Target, the phage-associated late gene activator Pag: MNCPKCSHAAHTRSSVQLSENTKERYNQCQNINCGCTFKSLETVTDIIMCPGKVNPAPPHPSRVTTKTAQGQLWL

Starting binder, an antibody Fv with heavy (HC) and light (LC) variable domains: VH: QVQLKESGPGLVAPSQSLSITCTVSGLSHTKYYANWVRQPPGKGLEWLGMIHFLGYTRYNSTLKSRLSISKDNSKSQIFLKMNSLQTIDDARYYCVRDDYSINALAYWGQGTLVTVSA VL: QAVVTQESALTTSPGETVTLTCRSSTGAVTDENGVNWVQEKPDHLFTGLIGALGSRVPGVPARFSGSLIGDKAALTITGAQTEDEAIYFCALLLDNEWVFGGGTKLTVL

Predicted complex (target, then binder):
Amino acid sequence: MNCPKCSHAAHTRSSVQLSENTKERYNQCQNINCGCTFKSLETVTDIIMCPGKVNPAPPHPSRVTTKTAQGQLWL
Amino acid sequence: QVQLKESGPGLVAPSQSLSITCTVSGLSHTKYYANWVRQPPGKGLEWLGMIHFLGYTRYNSTLKSRLSISKDNSKSQIFLKMNSLQTIDDARYYCVRDDYSINALAYWGQGTLVTVSA
Amino acid sequence: QAVVTQESALTTSPGETVTLTCRSSTGAVTDENGVNWVQEKPDHLFTGLIGALGSRVPGVPARFSGSLIGDKAALTITGAQTEDEAIYFCALLLDNEWVFGGGTKLTVL
């Protein structure tokens, strides 16, 4: 998603699922000279191809998503 | 000044419905989340559900079949309806306005006590 | 069912720094969990302190700060005051639902 102020890439920092089809995102511009934060809505508008029946995925093997000392961000 | 005021029935007979109105002043009517939270006597907090200013709703999955949340922006009101009350539903019920700029459970009403008499 | 765990009680003294923690049974606490901190004082007076991403609610004293430490969320009170004696709840957004911890009773002696 592009920053509405400077057009540089923006990353989602957090989100809230508002419905099965709509998510609200809190975004951070990745341009260190801009720093804009903004909210956006993302909506599924159409399902083009879908399997008839979907089995649940197997439980993922234990995945450690660790925040390294460098990865922790304070606001 | 920000004020949230819950208005409810106080006493509810078993198996009946609960309706609570939250009236909000001092906050925007155009961008918000509103949440309902309850606290049973001597226990912790339980989230019931929320409504987004665009009308999207989400509910506690264990209670979803009994809950309905709605709003009236022209009156700055948020509504909770809960069906089929039992004594386990005894609690103080709170409305909570989010700070839309951040996802915050920022402003709480005083809560309204609901007692289900057996 | 996800469980959010907090210390049941902590004791500190005026002027001291105290840290409250908040852990999720589902894994490490991250920015996706929208960590919130809420204070309860008598009689049933709830006020929000910290919203998502460590954001302080307007009007909350600067001595309150939110962070992520290791796999947990943390609320730090830098220079605790006697009026900070309260119950502190964390709330995490888990599977799109708010789940509250059991609350930490903070005593300031």
């Amino acid at each position: 998603m592009n920053c509405p102020k400077c057009s540089h890439a923006a990353h989602t920092r957090s989100s809230v699922q508002l419905s099965e089809n709509t998510k609200e995102r809190y975004n951070q511009c990745q341009n260190i000279n801009c720093g804009c934060t903004f909210k956006s809505l993302e909506t599924v508008t159409d399902i083009i191809m879908c399997p008839g029946k979907v089995n649940p995925a197997p439980p993922h093997p234990s995945r450690v998503t660790t925040k390294t000392a460098q990865g922790q961000l304070w606001l | 000044q920000v004020q949230l005021k819950e208005s409810g029935p106080g006493l509810v007979a078993p198996s009946q419905s609960l309706s609570i109105t939250c009236t909000v002043s001092g906050l925007s009517h155009t961008k918000y989340y509103a949440n309902w939270v309850r606290q049973p006597p001597g226990k912790g907090l339980e989230w019931l559900g929320m409504i987004h200013f665009l009308g999207y709703t989400r509910y506690n999955s264990t209670l979803k079949s009994r809950l309905s949340i709605s709003k009236d922006n022209s009156k700055s009101q948020i509504f909770l309806k809960m069906n089929s009350l039992q004594t386990i539903d005894d609690a103080r019920y709170y409305c909570v306005r989010d700070d839309y700029s951040i996802n915050a459970l920022a402003y709480w009403g005083q809560g309204t006590l609901v007692t289900v008499s057996a | 069912q996800a469980v959010v765990t907090q210390e049941s009680a902590l004791t500190t003294s005026p002027g001291e720094t105290v840290t409250l923690t908040c852990r999720s049974s589902t894994g490490a606490v991250t920015d996706e969990n929208g960590v919130n901190w809420v204070q309860e004082k008598p009689d049933h007076l709830f006020t929000g302190l910290i919203g998502a991403l460590g954001s302080r609610v307007p009007g909350v004293p600067a001595r309150f700060s939110g962070s992520l430490i290791g796999d947990k969320a943390a609320l730090t009170i830098t220079g605790a005051q006697t009026e900070d004696e309260a119950i502190y709840f964390c709330a995490l957004l888990l599977d799109n639902e708010w789940v509250f911890g059991g609350g930490t009773k903070l005593t300031v002696l």

The site lies on the target's strands and comprises Arg13 to Ser19, Thr22, Glu24, Tyr26, Lys39 and Leu41. Binder residues carry the prefix HC or LC, target residues carry none, and numbering is sequential along each chain. Every structure and binding effect described here is computed rather than measured.

In the starting model, HC Tyr33, HC His52 and HC Tyr100 hydrogen-bond to Glu24, while HC Tyr100 and HC Asn103 engage Lys39. HC Tyr33, HC His52 and HC Tyr56 gather around Leu18, and HC Arg58 and LC Asn96 bond to the Gln17 backbone. LC Asp31 forms a salt bridge with Arg13, and LC Leu53 rests against Arg13 and Tyr26. Each design modifies the parent, meaning the best sequence up to that point.

## Design 1: LC L53F

Benchmarked against the parent, the LC L53F variant ranks higher for predicted binding. In CDR-L2, phenylalanine keeps the leucine's contacts with Arg13 and Tyr26 and also reaches Ser14. A broad aromatic face probably suits the flat guanidinium and phenol groups nearby. HC Arg58 loses its bond to the Gln17 backbone, but the design still becomes the parent.

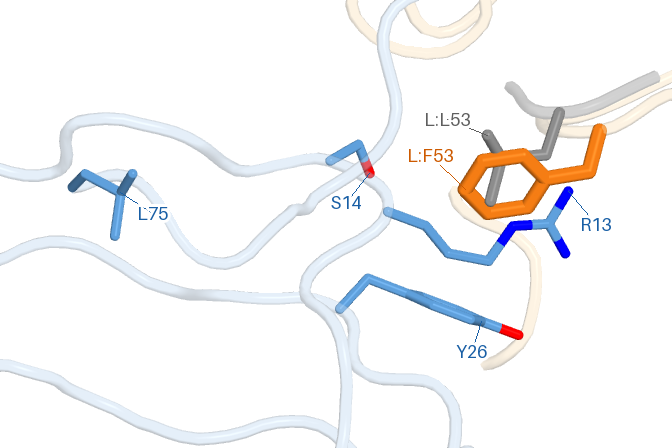
LC L53F with Arg13, Ser14, Tyr26 and Leu75; in close-ups the old side chain is gray, the new one orange and target residues blue. Throughout, dashed lines are the polar contacts of just the one model drawn; the text counts only contacts that most of the models share.

## Design 2: LC E32P

The binder is changed by LC E32P, and predicted binding is impaired. The CDR-L1 glutamate only grazes Arg13 and Ser14, whereas proline meets Trp74, outside the site. LC Asn33 gains a hydrogen bond to Ser14 and HC Tyr56 one to Thr22, but the salt bridge from LC Asp31 to Arg13 disappears, as does the LC Phe53 contact with Ser14. Proline may constrain the loop unfavorably, and it is not kept.

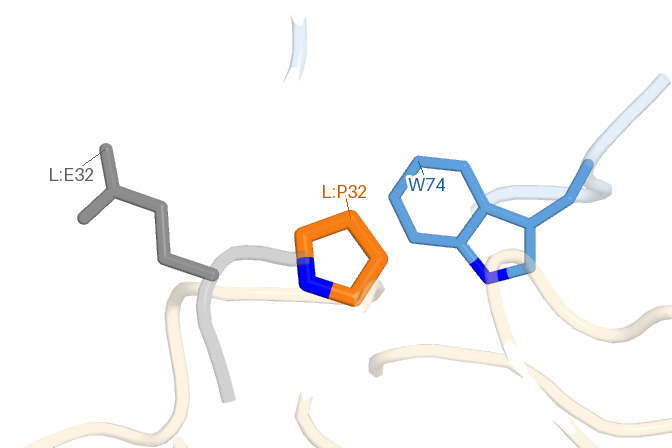
LC E32P with Trp74, the old binder overlaid on the new pose.

## Design 3: HC S101P

Computed affinity after HC S101P stands below that of the parent. The CDR-H3 serine bonds to Tyr26 through its backbone; proline instead lies against Lys39 and makes a backbone bond to it. The pose shifts, and HC Tyr100 loses its hold on Glu24 and its backbone bond to Lys39. The rigid proline ring plausibly distorts this loop.

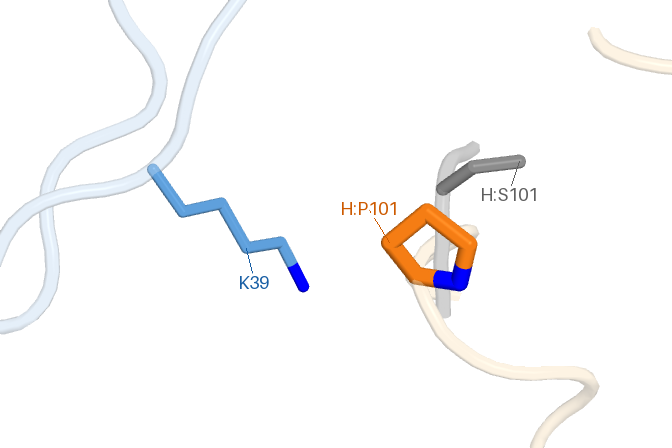
HC S101P with Lys39.

## Design 4: LC G34E

Introduced into the parent, LC G34E produces a predicted gain in binding. Glycine at this CDR-L1 position has no stable contact, whereas glutamate lies against Ser14 and hydrogen-bonds to it. The gain probably comes from filling unused space with a polar group suited to that serine. The substitution is carried forward alongside LC L53F.

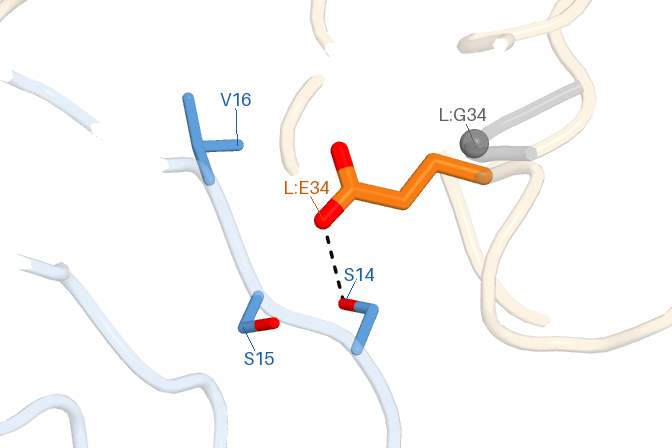
LC G34E with Ser14, Ser15 and Val16.

## Design 5: HC Y56F

In the HC Y56F variant, modelled recognition of the target is intact, with no clear gain. Both rings cover Leu18, Ser19 and Thr22 from CDR-H2, which suggests that the tyrosine hydroxyl contributes little. The parent retains tyrosine.

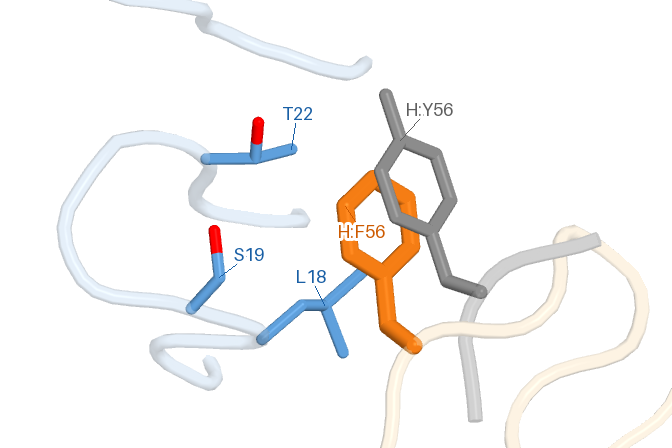
HC Y56F with Leu18, Ser19 and Thr22.

## Design 6: HC H29S

Benchmarked against the parent, the HC H29S variant ranks about equally for predicted binding. Neither histidine nor serine at this CDR-H1 position makes lasting contact with the target, consistent with a position outside the interface. Histidine stays.

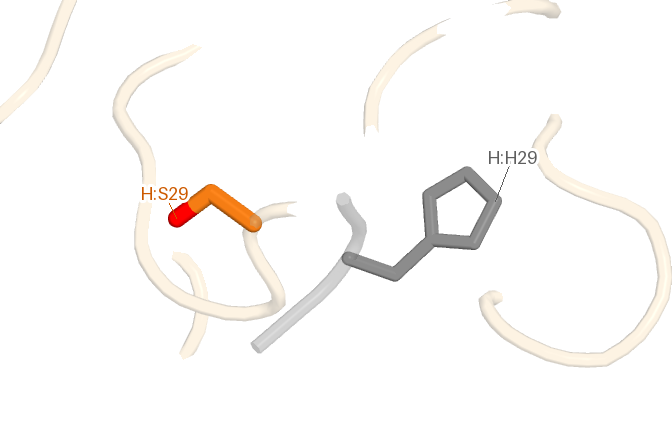
HC H29S, the old binder overlaid on the new pose, with no target residue near enough to draw.

## Design 7: HC S101D

The binder is changed by HC S101D, with essentially no net effect on predicted binding. Aspartate preserves the serine's bond to Tyr26, which uses the binder's backbone and so need not depend on the side chain. The added charge finds no partner, and the parent is unchanged.

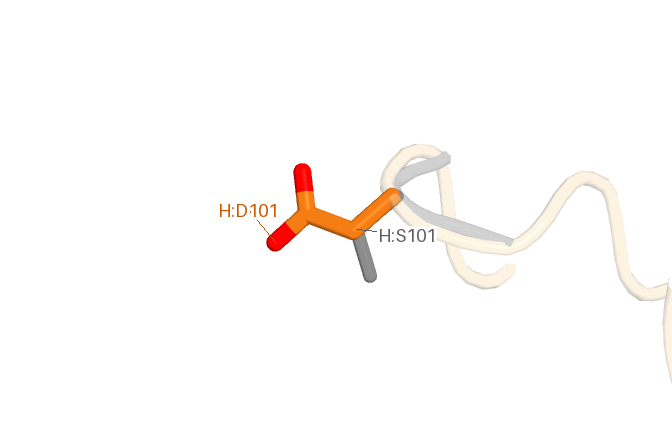
HC S101D, with no target residue near enough to draw.

## Design 8: HC Y100F

Computed affinity after HC Y100F stands roughly level with that of the parent. Phenylalanine gives up the CDR-H3 tyrosine's hydrogen bond and packing with Glu24 but keeps both the packing and the backbone bond with Lys39. HC Tyr33 trades its Leu18 contact for a bond to Lys39, and HC Arg58 meets Val16. The hydroxyl appears dispensable, perhaps because these adjustments compensate. Tyrosine is retained.

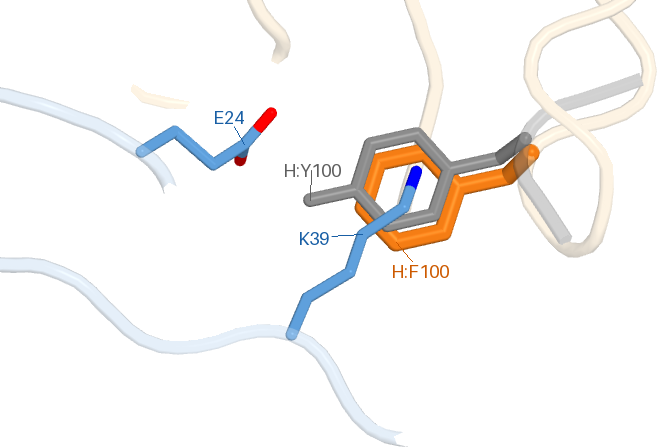
HC Y100F with Glu24 and Lys39.

## Design 9: HC Y56Q

Introduced into the parent, HC Y56Q produces a predicted loss in binding and is set aside. Glutamine still touches Leu18 but no longer covers Ser19 or Thr22, and the pose shifts. Since phenylalanine is tolerated, the likely requirement is a ring broad enough to span this patch.

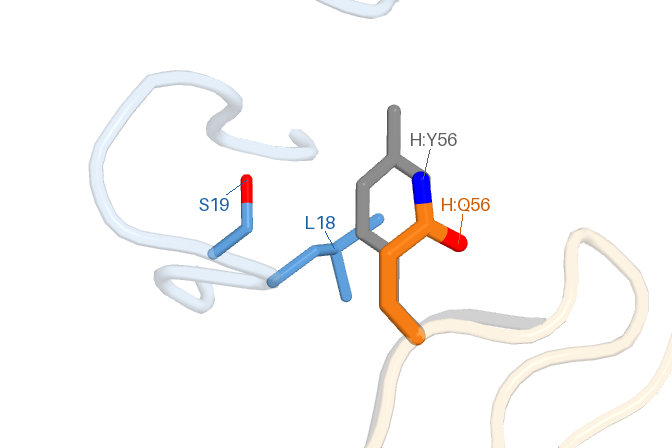
HC Y56Q with Leu18 and Ser19, the old binder overlaid on the new pose.

## Design 10: HC Y100D

In the HC Y100D variant, modelled recognition of the target is poorer. Aspartate keeps none of the tyrosine's contacts with Glu24 and Lys39. The binder repositions, HC Ser101 releases Tyr26, and HC Tyr33 leaves Leu18 while bonding to Lys39. A short acid probably cannot replace the ring's packing and may be repelled by Glu24. The parent stands.

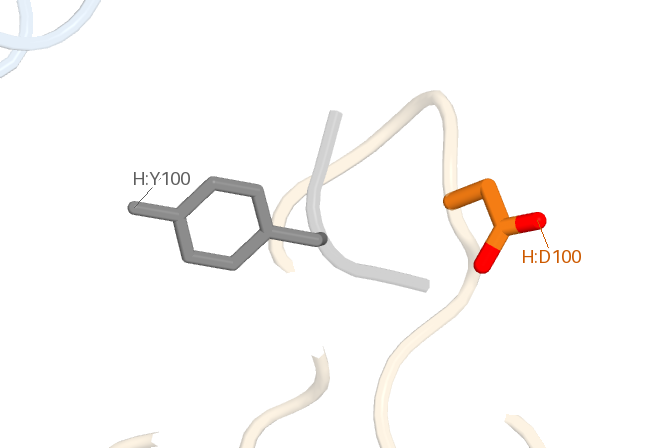
HC Y100D, the old binder overlaid on the new pose, with no target residue near enough to draw.

## Design 11: LC E32M

Benchmarked against the parent, the LC E32M variant ranks about the same for predicted binding. In the current parent, the glutamate hydrogen-bonds to the Ser15 backbone; methionine exchanges this for packing against Ser14. Its tolerance suggests that the earlier proline penalty reflects loop geometry more than lost charge. Glutamate stays.

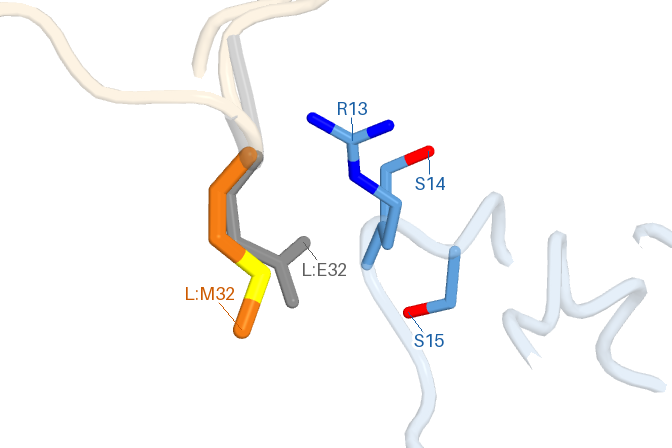
LC E32M with Arg13, Ser14 and Ser15.

## Design 12: HC R58V

The binder is changed by HC R58V, and predicted binding is enhanced. Arginine and valine at this CDR-H2 position both make only marginal contact with Gln17 and Leu18, so the contacts do not explain the gain. Removing a long, charged side chain that no longer bonds to the target may help. The substitution joins LC L53F and LC G34E in the parent.

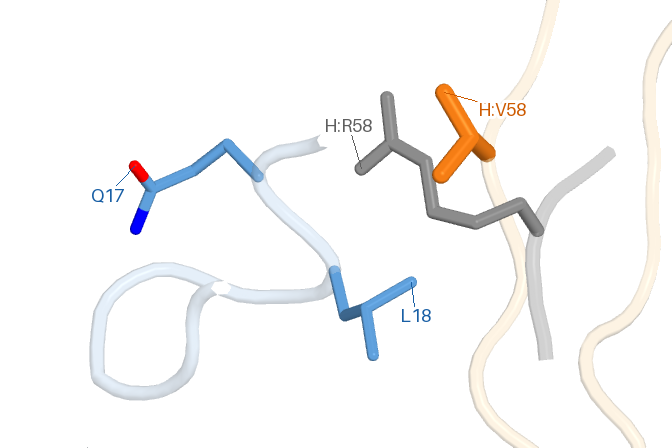
HC R58V with Gln17 and Leu18.

## Design 13: LC F53D

Computed affinity after LC F53D stands below that of the parent. Aspartate stays against Arg13 and adds a salt bridge to it, and LC Asp31 gains packing there too, but the phenylalanine's contacts with Ser14 and Tyr26 are lost. Charge pairing apparently does not repay the lost coverage, and phenylalanine is kept.

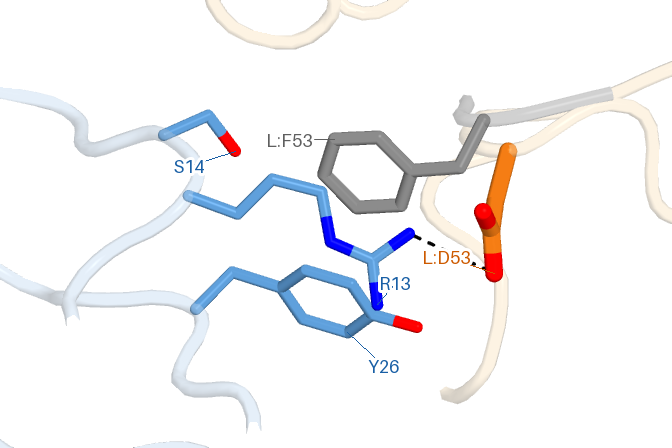
LC F53D with Arg13, Ser14 and Tyr26.

## Design 14: HC Y100R

Introduced into the parent, HC Y100R produces a predicted loss in binding and is not adopted. Arginine forms a salt bridge with Glu24 and keeps the tyrosine's contacts with Lys39, but brings positive charge close to that lysine. The pose shifts and HC Tyr33 leaves Leu18. Together with the aspartate result, this suggests that either charge sits poorly beside the oppositely charged Glu24 and Lys39.

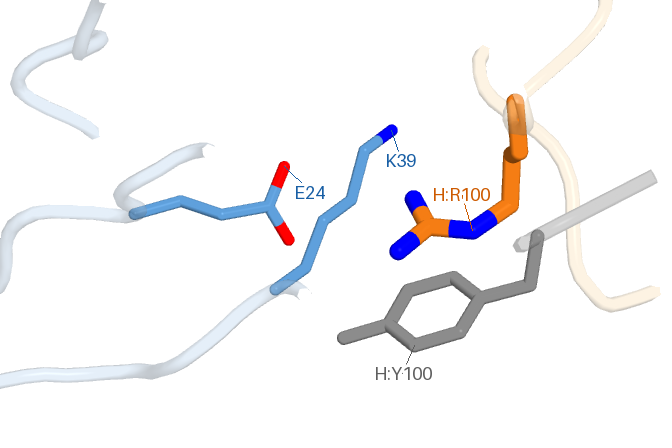
HC Y100R with Glu24 and Lys39.

## Design 15: LC F53N

In the LC F53N variant, modelled recognition of the target is poorer. Asparagine touches Arg13 but lacks the ring's reach to Ser14 and Tyr26. The pose moves, and LC Asp31 lies against Arg13 without its salt bridge. Because neutral asparagine and charged aspartate both fall short, lost hydrophobic bulk is the likely common cause. Phenylalanine remains.

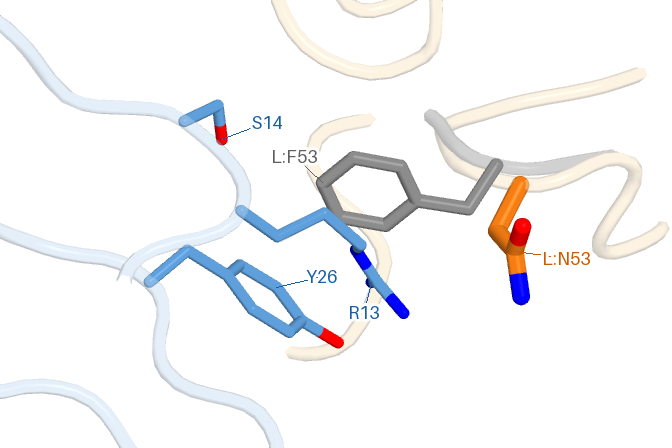
LC F53N with Arg13, Ser14 and Tyr26.

## Design 16: HC S101M

Benchmarked against the parent, the HC S101M variant ranks about equally for predicted binding. Methionine only brushes Tyr26 and lacks the serine's backbone bond to it. That bond thus seems expendable, and the proline penalty more likely arises from disturbing HC Tyr100 and the pose. Serine stays.

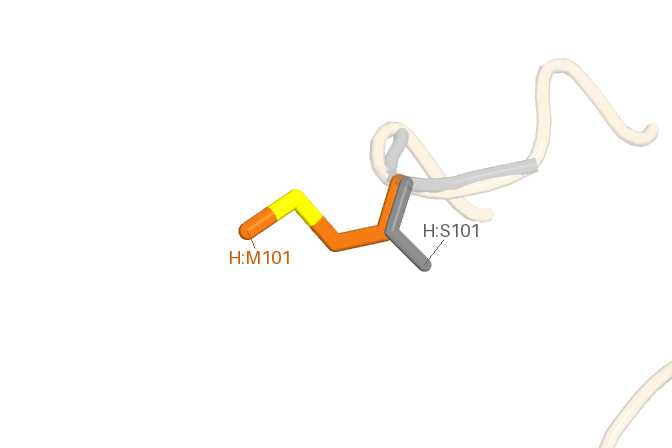
HC S101M, with no target residue near enough to draw.

## Design 17: HC N103S

The binder is changed by HC N103S, with little net effect on predicted binding. Serine preserves the CDR-H3 asparagine's hydrogen bond to Lys39, so either small polar side chain appears adequate. The parent keeps asparagine.

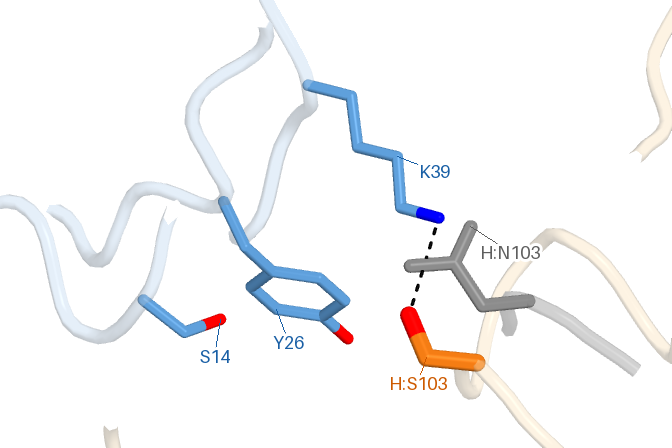
HC N103S with Ser14, Tyr26 and Lys39.

## Final design and target preferences

The best design overall is design 12, carrying LC L53F + LC G34E + HC R58V. Its predicted binding is far better than that of the starting Fv, and its interface is modelled with moderate confidence.

Final sequence: VH: QVQLKESGPGLVAPSQSLSITCTVSGLSHTKYYANWVRQPPGKGLEWLGMIHFLGYTVYNSTLKSRLSISKDNSKSQIFLKMNSLQTIDDARYYCVRDDYSINALAYWGQGTLVTVSA VL: QAVVTQESALTTSPGETVTLTCRSSTGAVTDENEVNWVQEKPDHLFTGLIGAFGSRVPGVPARFSGSLIGDKAALTITGAQTEDEAIYFCALLLDNEWVFGGGTKLTVL

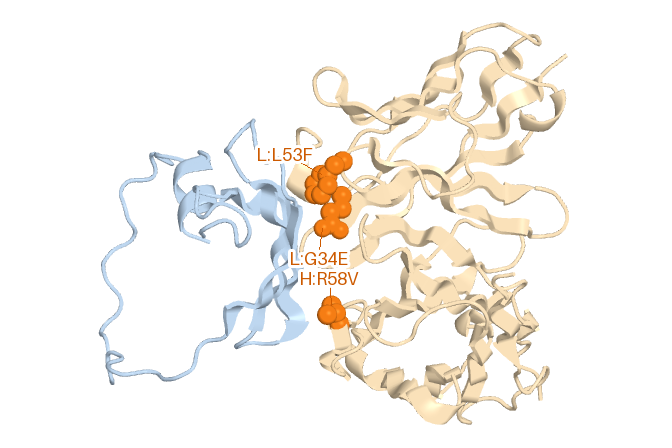
The final complex, with the target pale blue, the binder pale orange and side chains that differ from the start as orange spheres.

The predictions favor aromatic rings at three positions: phenylalanine at LC 53 across Arg13, Ser14 and Tyr26; tyrosine or phenylalanine at HC 56 over Leu18, Ser19 and Thr22; and either ring at HC 100 against Lys39. They also favor glutamate at LC 34 to bond with Ser14, and valine over arginine at HC 58. Asparagine or serine at HC 103 serves Lys39, while HC 29, HC 101 and LC 32 tolerate the non-proline replacements tried.

HC Tyr33 and HC His52 at Leu18 and Glu24, LC Asp31 at Arg13 and LC Asn96 at Gln17 complete the modelled interface, although no substitution tests them directly. The predictions disfavor proline at LC 32 or HC 101, either charge at HC 100, and smaller polar residues in place of the rings. At the aromatic positions, even a new salt bridge does not make up for losing the ring.